How does an antibody grip a surface where greasy patches and charges sit side by side? Our site lies mostly on the strands of an immunoglobulin-like domain-containing protein from Lachnospiraceae, with loops at its margins. A binder must cover aromatic and aliphatic side chains here without leaving their polar neighbours short of partners.

The target sequence is: MKHLSFLIENTSDKEYRYSPNYFEIEAEQSGTWYQLKQLDDPSKSNEKDCFINPNERLTLEIDVKSFYGELPAGHYRLIKQFAFFESERDWDYDTYNLSCEFTIR

We start from this antibody Fv: VH: EVQLLESGGRLVQPGGSLTLSCAASGFTFSSYNMSWLRQAPGKGLEWVSGIGDDGSRKYYAASVKGRFTISRDNSKNTLYLQMNSLTADDTAVYYCAKNLYIGPFIWLFDYWGQGTLVTVSS VL: DIQMTQSPSTLSASVGDRVNITCRASQSIFSFLAWYQQKPGKAPKFLMYKASTLHTGVPSRFSGSGSGTEFTLTISSLQPDDFATYYCQHYVNIPVTFGQGTKVEIK

Predicted structure:
């Protein structure tokens, strides 16, 4: 699996921020989720924050092969972090981690 | 070698004010988020405040919000914590910590200073 | 805020013992969990993150497991240098919070 596409819909009245290349993938084995290690260190990327506006839909393309290599057949979930800032001068923010399951055959 | 050296901890009266400093070396200070954490005597660890790498985003635990102000001077490789309206509950060793850079909203502390003691007592 | 609860609070063990320390989160934190070691009078030392990824220089006798709400730090064969207090920390959102600590004492 080289790329995965995920549809993201913001059904709220709030603007959320995210980094395109920050995500985690976990594998399921016997009802338990295990973290997969990434091949590169994407945390060193100086990516700009992206935004998803209220009621906006977008498709995120995830380059699974570049970050994890060839994943074997199995059951997985993607975890993606989003943040809401009350104002541009935020001294406080909320983060939300959403997951989406997928299967490789 | 990453080094963090806190200073400014002392005895203060309730209602008083104090500024802590942390001198950083051994890494590119301006590329990393920084935090203050504290540990009351005989107690566990508490995250107090964090600041983004350019100093524009600042974060506070609820217990200190409105009383404490975090700041940084990237030209001097120095982190600050201004503490106002101090109470006995603020008595602790205060640690300066470097954030591990693994994501935009991640707060992990891979290097810590040795701490500076703040005592708030009559 | 997410509450982190460690068990046991204190553990007596001998050199060579296998030691397990449990950390429980009040809600799912996925695998966003870190462990720290602290010796008396010293600053905490970062051990691992992502529940099981060892920080550079941490001995391989340390291992971590868990996801969701239940996590375990294991020391496979306790060494004299390992007598310390261990803290878990979640980092799924702010404020990040720590467990109350588990003190590993010599038996």
């Amino acid at each position: 699996m080289k790329h995965l596409s995920f549809l993201i819909e913001n059904t709220s009245d709030k603007e959320y921020r995210y980094s395109p290349n920050y995500f985690e993938i976990e594998a399921e084995q016997s009802g338990t989720w295990y973290q997969l290690k990434q091949l590169d260190d994407p945390s060193k990327s100086n990516e700009k924050d992206c935004f998803i506006n209220p009621n906006e839909r977008l498709t995120l393309e995830i380059d699974v092969k570049s970050f994890y290599g060839e994943l074997p057949a199995g059951h997985y979930r993607l975890i993606k972090q989003f943040a809401f800032f009350e104002s541009e001068r935020d001294w406080d923010y909320d983060t939300y981690n959403l997951s989406c399951e997928f299967t490789i055959r | 070698e990453v080094q963090l050296l806190e200073s400014g901890g002392r005895l203060v009266q309730p209602g008083g004010s104090l500024t802590l400093s942390c001198a950083a070396s051994g890494f590119t200070f301006s590329s990393y988020n920084m935090s203050w954490l504290r540990q009351a005597p005989g107690k566990g660890l508490e995250w107090v405040s964090g600041i983004g790498d350019d100093g524009s985003r600042k974060y506070y635990a609820a217990s200190v919000k409105g009383r404490f102000t975090i700041s940084r001077d990237n030209s001097k490789n120095t982190l600050y914590l201004q503490m106002n309206s101090l109470t006995a509950d603020d008595t602790a060793v205060y640690y300066c910590a470097k954030n591990l850079y693994i994501g935009p909203f991640i707060w992990l502390f891979d290097y810590w200073g040795q701490g500076t003691l703040v005592t708030v007592s009559s | 805020d997410i509450q982190m609860t460690q068990s046991p609070s204190t553990l007596s063990a001998s050199v060579g013992d296998r030691v397990n320390i449990t950390c429980r989160a009040s809600q799912s934190i996925f695998s966003f969990l870190a462990w720290y070691q602290q010796k008396p009078g010293k600053a905490p030392k970062f051990l691992m993150y992502k529940a099981s990824t060892l920080h550079t220089g941490v001995p391989s006798r340390f291992s971590g497991s868990g996801s969701g709400t239940e996590f375990t730090l294991t020391i496979s064969s306790l060494q004299p240098d390992d007598f310390a207090t261990y803290y878990c920390q979640h980092y799924v959102n702010i404020p990040v919070t720590f467990g109350q600590g588990t003190k590993v004492e010599i038996k």

The structures are predicted, and every effect on binding comes from a calculation rather than an experiment. H: and L: mark the antibody's heavy and light chains, and residues without a prefix belong to the target. Numbering runs sequentially along each chain, following no antibody scheme. Each mutant is made from, and compared with, the best design so far, the incumbent.

## L:F30D with L:T53I

L:Phe30, in CDR-L1, lies against the target's Arg77, Ile79 and Asn97, while L:Thr53, in CDR-L2, grazes Gln35 and Lys37. We make the first acidic and the second hydrophobic.

The mutant is less likely to bind, by the model, and cannot be placed reliably. Aspartate probably covers Ile79 poorly, but either edit could be responsible.

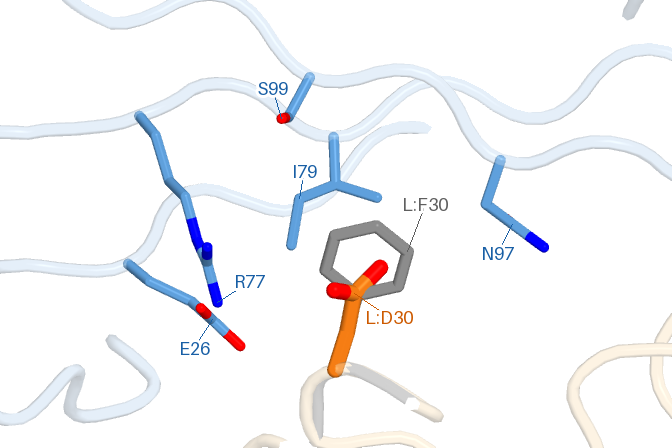
L:F30D, overlaid on the incumbent's pose near Arg77, Ile79 and Asn97, with the old side chain gray, the new one orange and target residues blue. Only one of the repeated predictions is pictured each time, with dashes for its possible hydrogen bonds; some don't hold up in repeat predictions, and the text doesn't count them.

## H:L100Y

H:Leu100, in CDR-H3, has no lasting contact with the target. Here it becomes tyrosine.

Predicted binding becomes less likely, and the pose is uncertain. The contacts offer no explanation, though a larger ring might disturb the loop.

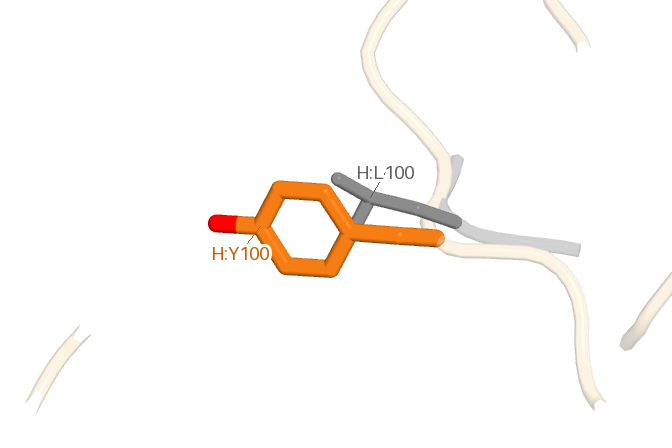
H:L100Y, with no target residue near enough to draw.

## L:S31D

L:Ser31, in CDR-L1, hydrogen-bonds to Glu26 through both side chain and backbone. We substitute aspartate.

The model rates this mutant less likely to bind and finds no dependable pose. Plausibly, trading a hydroxyl donor for a carboxylate sets two negative charges against each other.

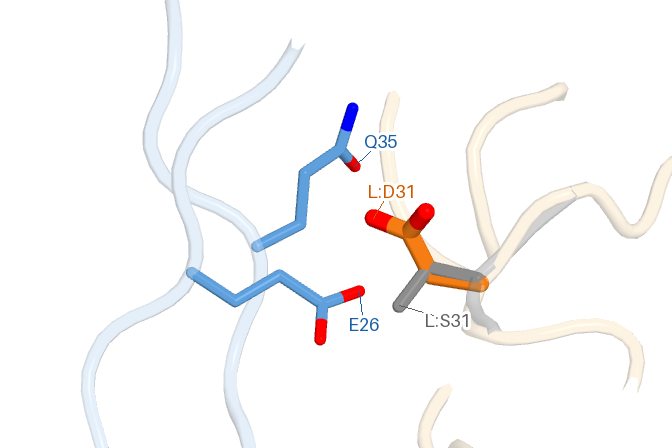
L:S31D, overlaid on the incumbent's pose beside Glu26 and Gln35.

## H:F105Q

H:Phe105, in CDR-H3, rests on Gln81, Ala83, Phe85, Tyr93 and Thr95. This edit swaps its ring for an amide.

Binding is less likely, by the model, with no trustworthy placement. A flexible, polar glutamine presumably cannot cover this broad, partly aromatic patch.

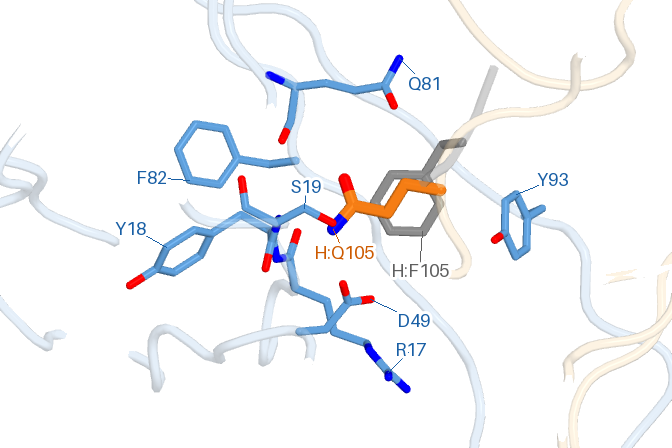
H:F105Q, with target residues including Arg17, Gln81 and Tyr93.

## H:I102V

H:Ile102, in CDR-H3, only brushes Tyr22. Valine shortens it by one carbon.

The mutant comes out less likely to bind in the model, its pose unresolved. So faint a contact hardly explains that, and the starting interface may simply be easy to unsettle.

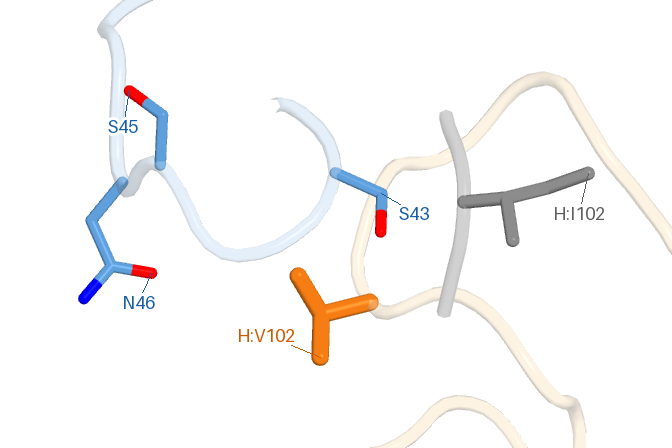
H:I102V, overlaid on the incumbent's pose near Ser43, Ser45 and Asn46.

## H:F105L

We return to H:Phe105 and its patch around Ala83, Phe85 and Tyr93, this time with leucine.

By the model, this mutant is less likely to bind, and its position is unclear. Together with glutamine, it suggests that the patch needs a flat ring, beyond mere hydrophobicity.

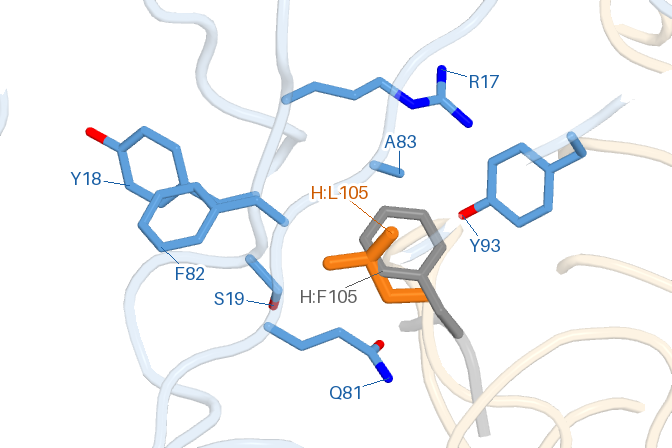
H:F105L, with target residues including Gln81, Ala83 and Tyr93.

## L:F32W

L:Phe32, in CDR-L1, sits against Glu24, Ile79 and Asn97. Tryptophan keeps it aromatic and enlarges it.

The predicted chance of binding falls, and no convincing pose emerges. The indole may be too bulky for the space that phenylalanine fills.

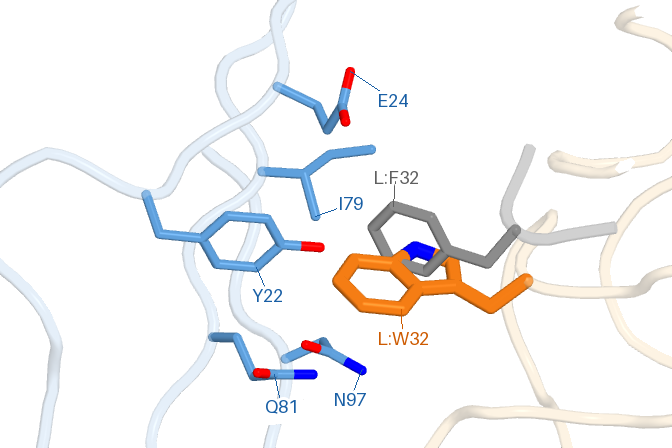
L:F32W among target residues including Glu24, Ile79 and Asn97.

## H:P104H

H:Pro104, in CDR-H3, nestles against Ser19 and Tyr22. We put histidine there.

The model finds binding less likely and cannot settle on an arrangement. Proline restricts the backbone, so its removal may loosen the loop that presents H:Phe105.

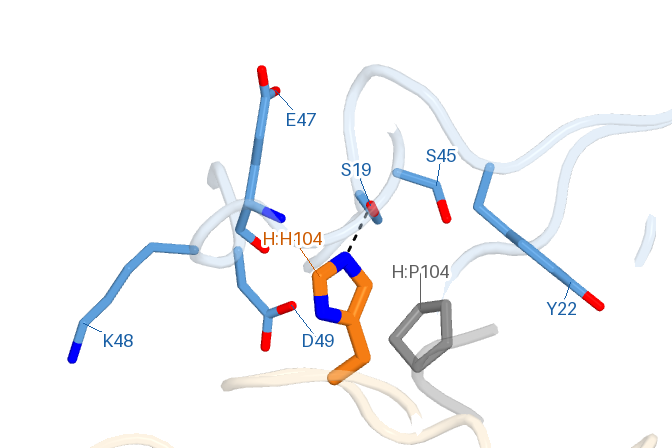
H:P104H, with target residues including Ser19, Tyr22 and Asp49.

## L:V92N

L:Val92, in CDR-L3, leans on Asn97 and makes backbone hydrogen bonds to Thr95 and Asn97. Asparagine is similar in size but polar.

This mutant is far more likely to bind, by the model, and becomes the incumbent. L:Asn92 keeps the backbone bond to Asn97 and adds a side-chain hydrogen bond, which probably suits that amide better than valine's methyl groups do. L:Phe30 also reaches Ser99, although the backbone bond to Thr95 and some packing on Tyr93 and Glu24 are lost.

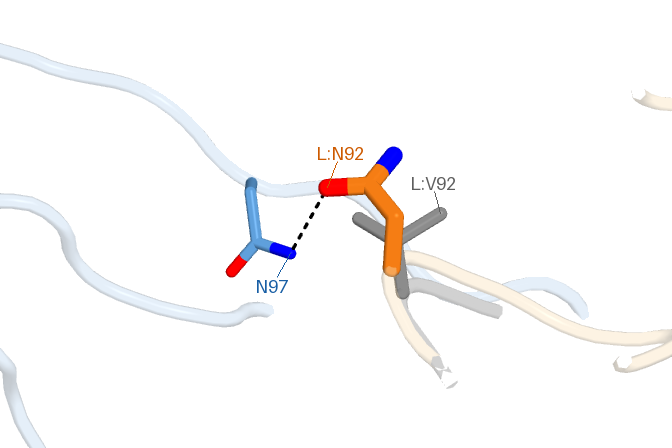
L:V92N beside the target's Asn97.

## H:I102L with H:I106V

Both of these CDR-H3 isoleucines meet Tyr22, H:Ile102 lightly and H:Ile106 more fully. One changes its branching and the other shrinks.

The pair is more likely to bind, by the model, and both edits carry forward. H:Leu102 and H:Val106 now both press on Tyr22, while H:Pro104 leaves it. Elsewhere, H:Lys58 gains a backbone-to-backbone hydrogen bond with Asp90, and H:Lys65 loses its salt bridge to Asp92. A better fit around Tyr22 is plausible, but neither edit can be credited alone.

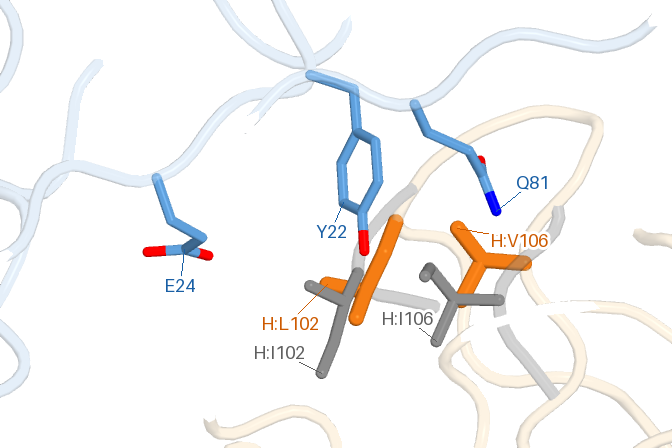
H:I102L and H:I106V, with Tyr22, Glu24 and Gln81.

## H:R57I

H:Arg57, in CDR-H2, forms a salt bridge with Asp49 and a backbone hydrogen bond to Tyr93. Isoleucine removes its charge.

Modelled binding becomes more likely, and this mutant takes over as incumbent. H:Ile57 only skims Phe85, Asp90 and Tyr93, but neighbouring H:Lys58 gains a salt bridge to Asp90 and a backbone bond to Tyr93. The benefit may come from that rearrangement, or from removing a positive charge that lies near Arg17 in the starting design.

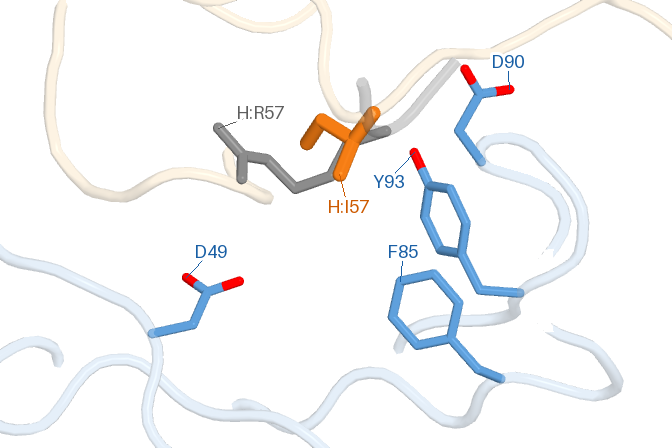
H:R57I, with Asp49, Phe85, Asp90 and Tyr93.

## L:F30T with L:N93F

L:Phe30 now covers Arg77, Ile79, Asn97 and Ser99, whereas L:Asn93, in CDR-L3, hardly reaches Thr95. We remove a ring at the first position and add one at the second.

The model judges the mutant far less likely to bind and gives no reliable pose. Both replacements of L:Phe30 fare poorly, consistent with a need for its ring, but each comes with a second edit.

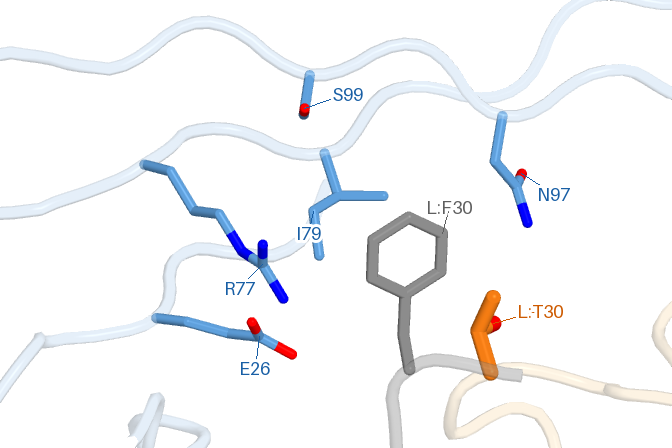
L:F30T, with target residues including Arg77, Ile79 and Ser99.

## L:T53Q

L:Thr53 makes only glancing contact with Gln35 and Lys37. Glutamine offers a longer polar arm.

The predicted likelihood of binding is essentially unchanged, so the incumbent stays. L:Gln53 finds no consistent partner, and L:Lys50 loses a backbone hydrogen bond to Gln35. This position seems peripheral.

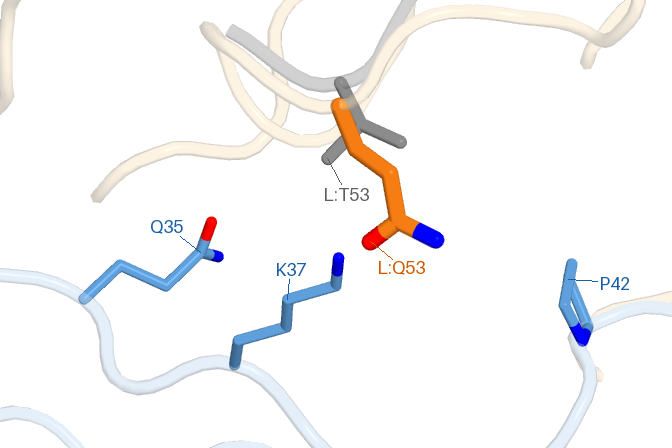
L:T53Q near Gln35, Lys37 and Pro42.

## L:N92Q

L:Asn92 hydrogen-bonds to Asn97 through backbone and side chain. Glutamine extends the same amide by one methylene.

This mutant is less likely to bind, by the model. L:Gln92 keeps both bonds and also lies against Asn97, yet H:Lys58 loses its packing on Asp90 and its backbone bond to Tyr93. The extra length may shift the antibody, so reach appears to matter alongside polarity.

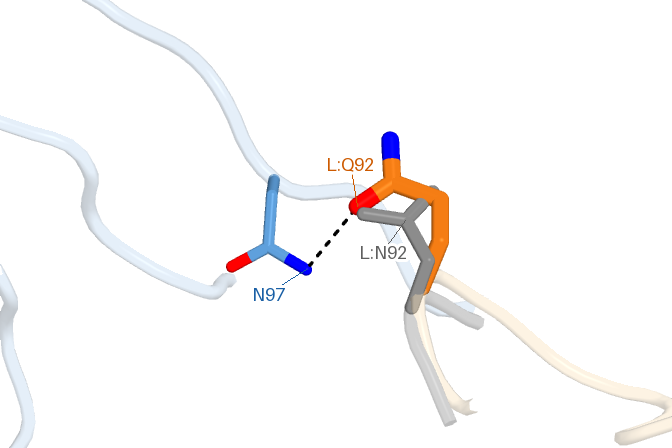
L:N92Q beside the target's Asn97.

## L:I94G

L:Ile94, in CDR-L3, rests on Tyr93 and Asp94, and makes a backbone hydrogen bond to Thr95. Glycine deletes the side chain.

In the model, binding becomes far less likely. The backbone bond survives, but the packing disappears, and H:Lys58 loses its hold on Asp90. A new bond from L:Ser52 to Gln35 does not compensate. The isoleucine probably both covers Tyr93 and braces the neighbouring heavy-chain contacts.

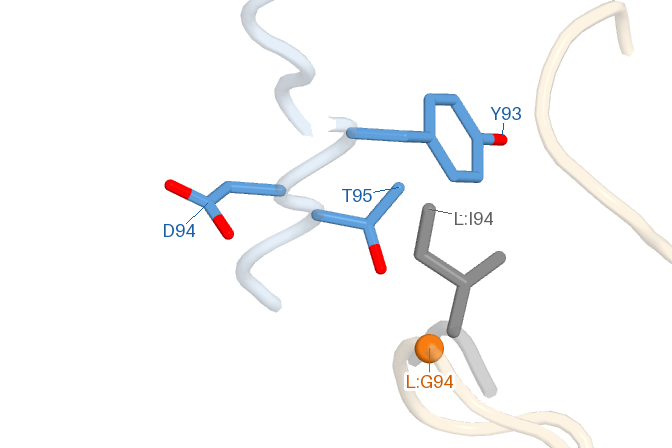
L:I94G, with Tyr93, Asp94 and Thr95.

## H:F105Y

In the incumbent, H:Phe105 contacts Arg17, Asp49, Ala83, Phe85, Tyr93 and Thr95, with a backbone hydrogen bond to Gln81. Tyrosine adds a hydroxyl.

The mutant is about as likely to bind, by the model, and we keep phenylalanine. H:Tyr105 retains most contacts and hydrogen-bonds to Asp49, a gain perhaps offset by stripping water from both groups. Unlike glutamine and leucine, tried in the starting design, it preserves the ring that this patch seems to need.

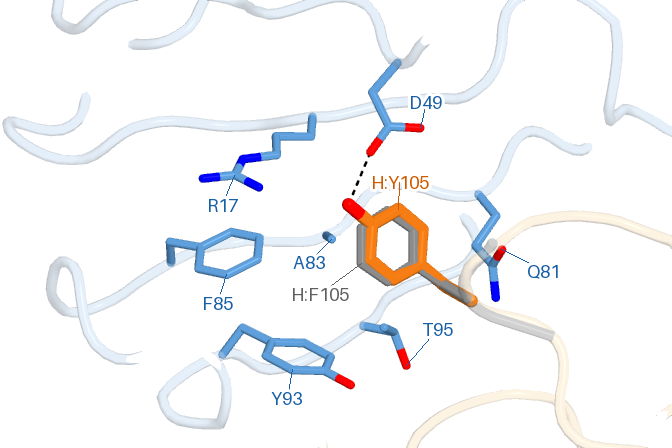
H:F105Y among target residues including Asp49, Phe85 and Tyr93.

## H:Y101R

H:Tyr101, in CDR-H3, lies against Asn46 in a target loop. We replace it with arginine.

The model sees no real change in the chance of binding, and the incumbent stands. H:Arg101 keeps the contact and adds a hydrogen bond to Asn46, which may be worth little where water competes.

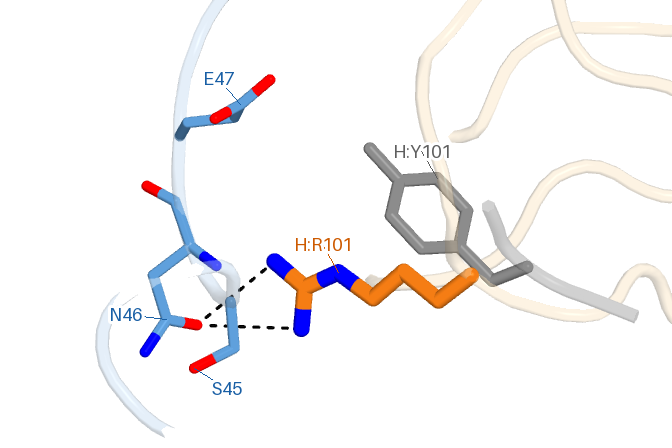
H:Y101R, with Ser45, Asn46 and Glu47.

## H:K58W with L:N93S

H:Lys58, in CDR-H2, holds Asp90 through packing, a salt bridge and a backbone hydrogen bond, and also bonds to Tyr93. L:Asn93 just brushes Thr95. They become tryptophan and serine.

Together they make the antibody less likely to bind, by the model. H:Trp58 lies on Arg17 and Tyr93, abandoning Asp90, while L:Ser93 still only grazes Thr95. H:Leu102 slips off Tyr22, and H:Phe105 off Phe85 and Tyr93. Losing the lysine is the likelier cause, though the edits are not separated.

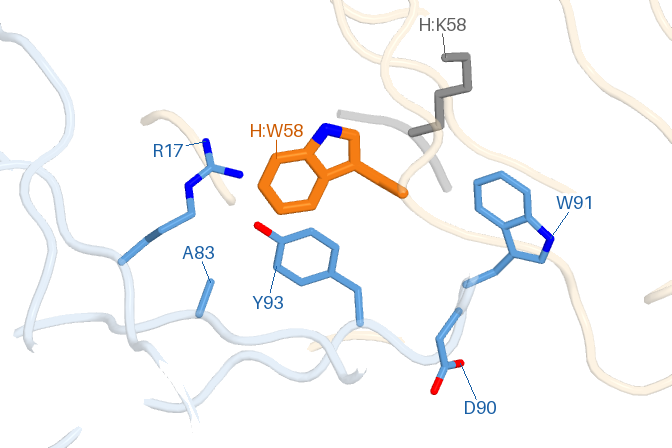
H:K58W, with target residues including Arg17, Asp90 and Tyr93.

## What the target asks of a binder

The best design overall carries L:V92N, H:I102L, H:I106V and H:R57I. By the model, it is far more likely to bind than the starting antibody, and its interface is predicted with confidence.

Its sequence is: VH: EVQLLESGGRLVQPGGSLTLSCAASGFTFSSYNMSWLRQAPGKGLEWVSGIGDDGSIKYYAASVKGRFTISRDNSKNTLYLQMNSLTADDTAVYYCAKNLYLGPFVWLFDYWGQGTLVTVSS VL: DIQMTQSPSTLSASVGDRVNITCRASQSIFSFLAWYQQKPGKAPKFLMYKASTLHTGVPSRFSGSGSGTEFTLTISSLQPDDFATYYCQHYNNIPVTFGQGTKVEIK

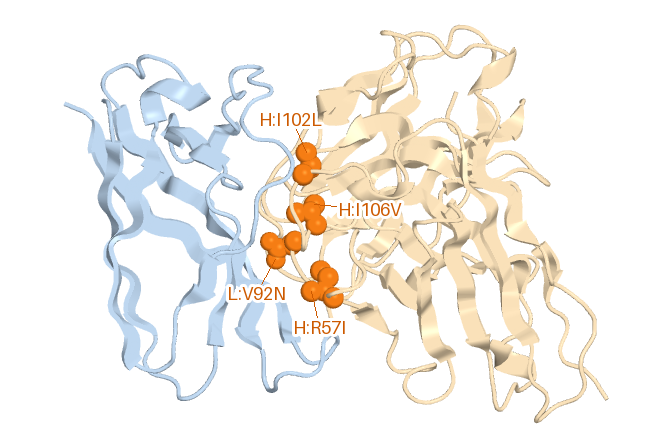
The final complex, with the target pale blue, the binder pale orange and side chains that differ from the start as orange spheres.

The predictions favor phenylalanine or tyrosine at H:105, over Ala83, Phe85 and Tyr93, and isoleucine at L:94, against Tyr93. They favor keeping phenylalanine at L:32 and probably L:30, around Ile79, with proline at H:104 and the leucine and valine pair at H:102 and H:106 on Tyr22.

The polar contacts call for well-matched partners: a short amide at L:92 for Asn97, serine at L:31 for Glu26, and probably lysine at H:58 for Asp90, with isoleucine preferred to arginine at H:57. L:Lys50 pairs with Glu24 but is untested, while L:53 and H:101 show some tolerance.

The predictions argue against an acid facing Glu26, extra bulk at L:32 or H:100, a longer amide at L:92, and losing the ring at H:105 or the side chain at L:94. An added hydrogen bond does not guarantee a gain, so judge each edit by what happens across the whole interface.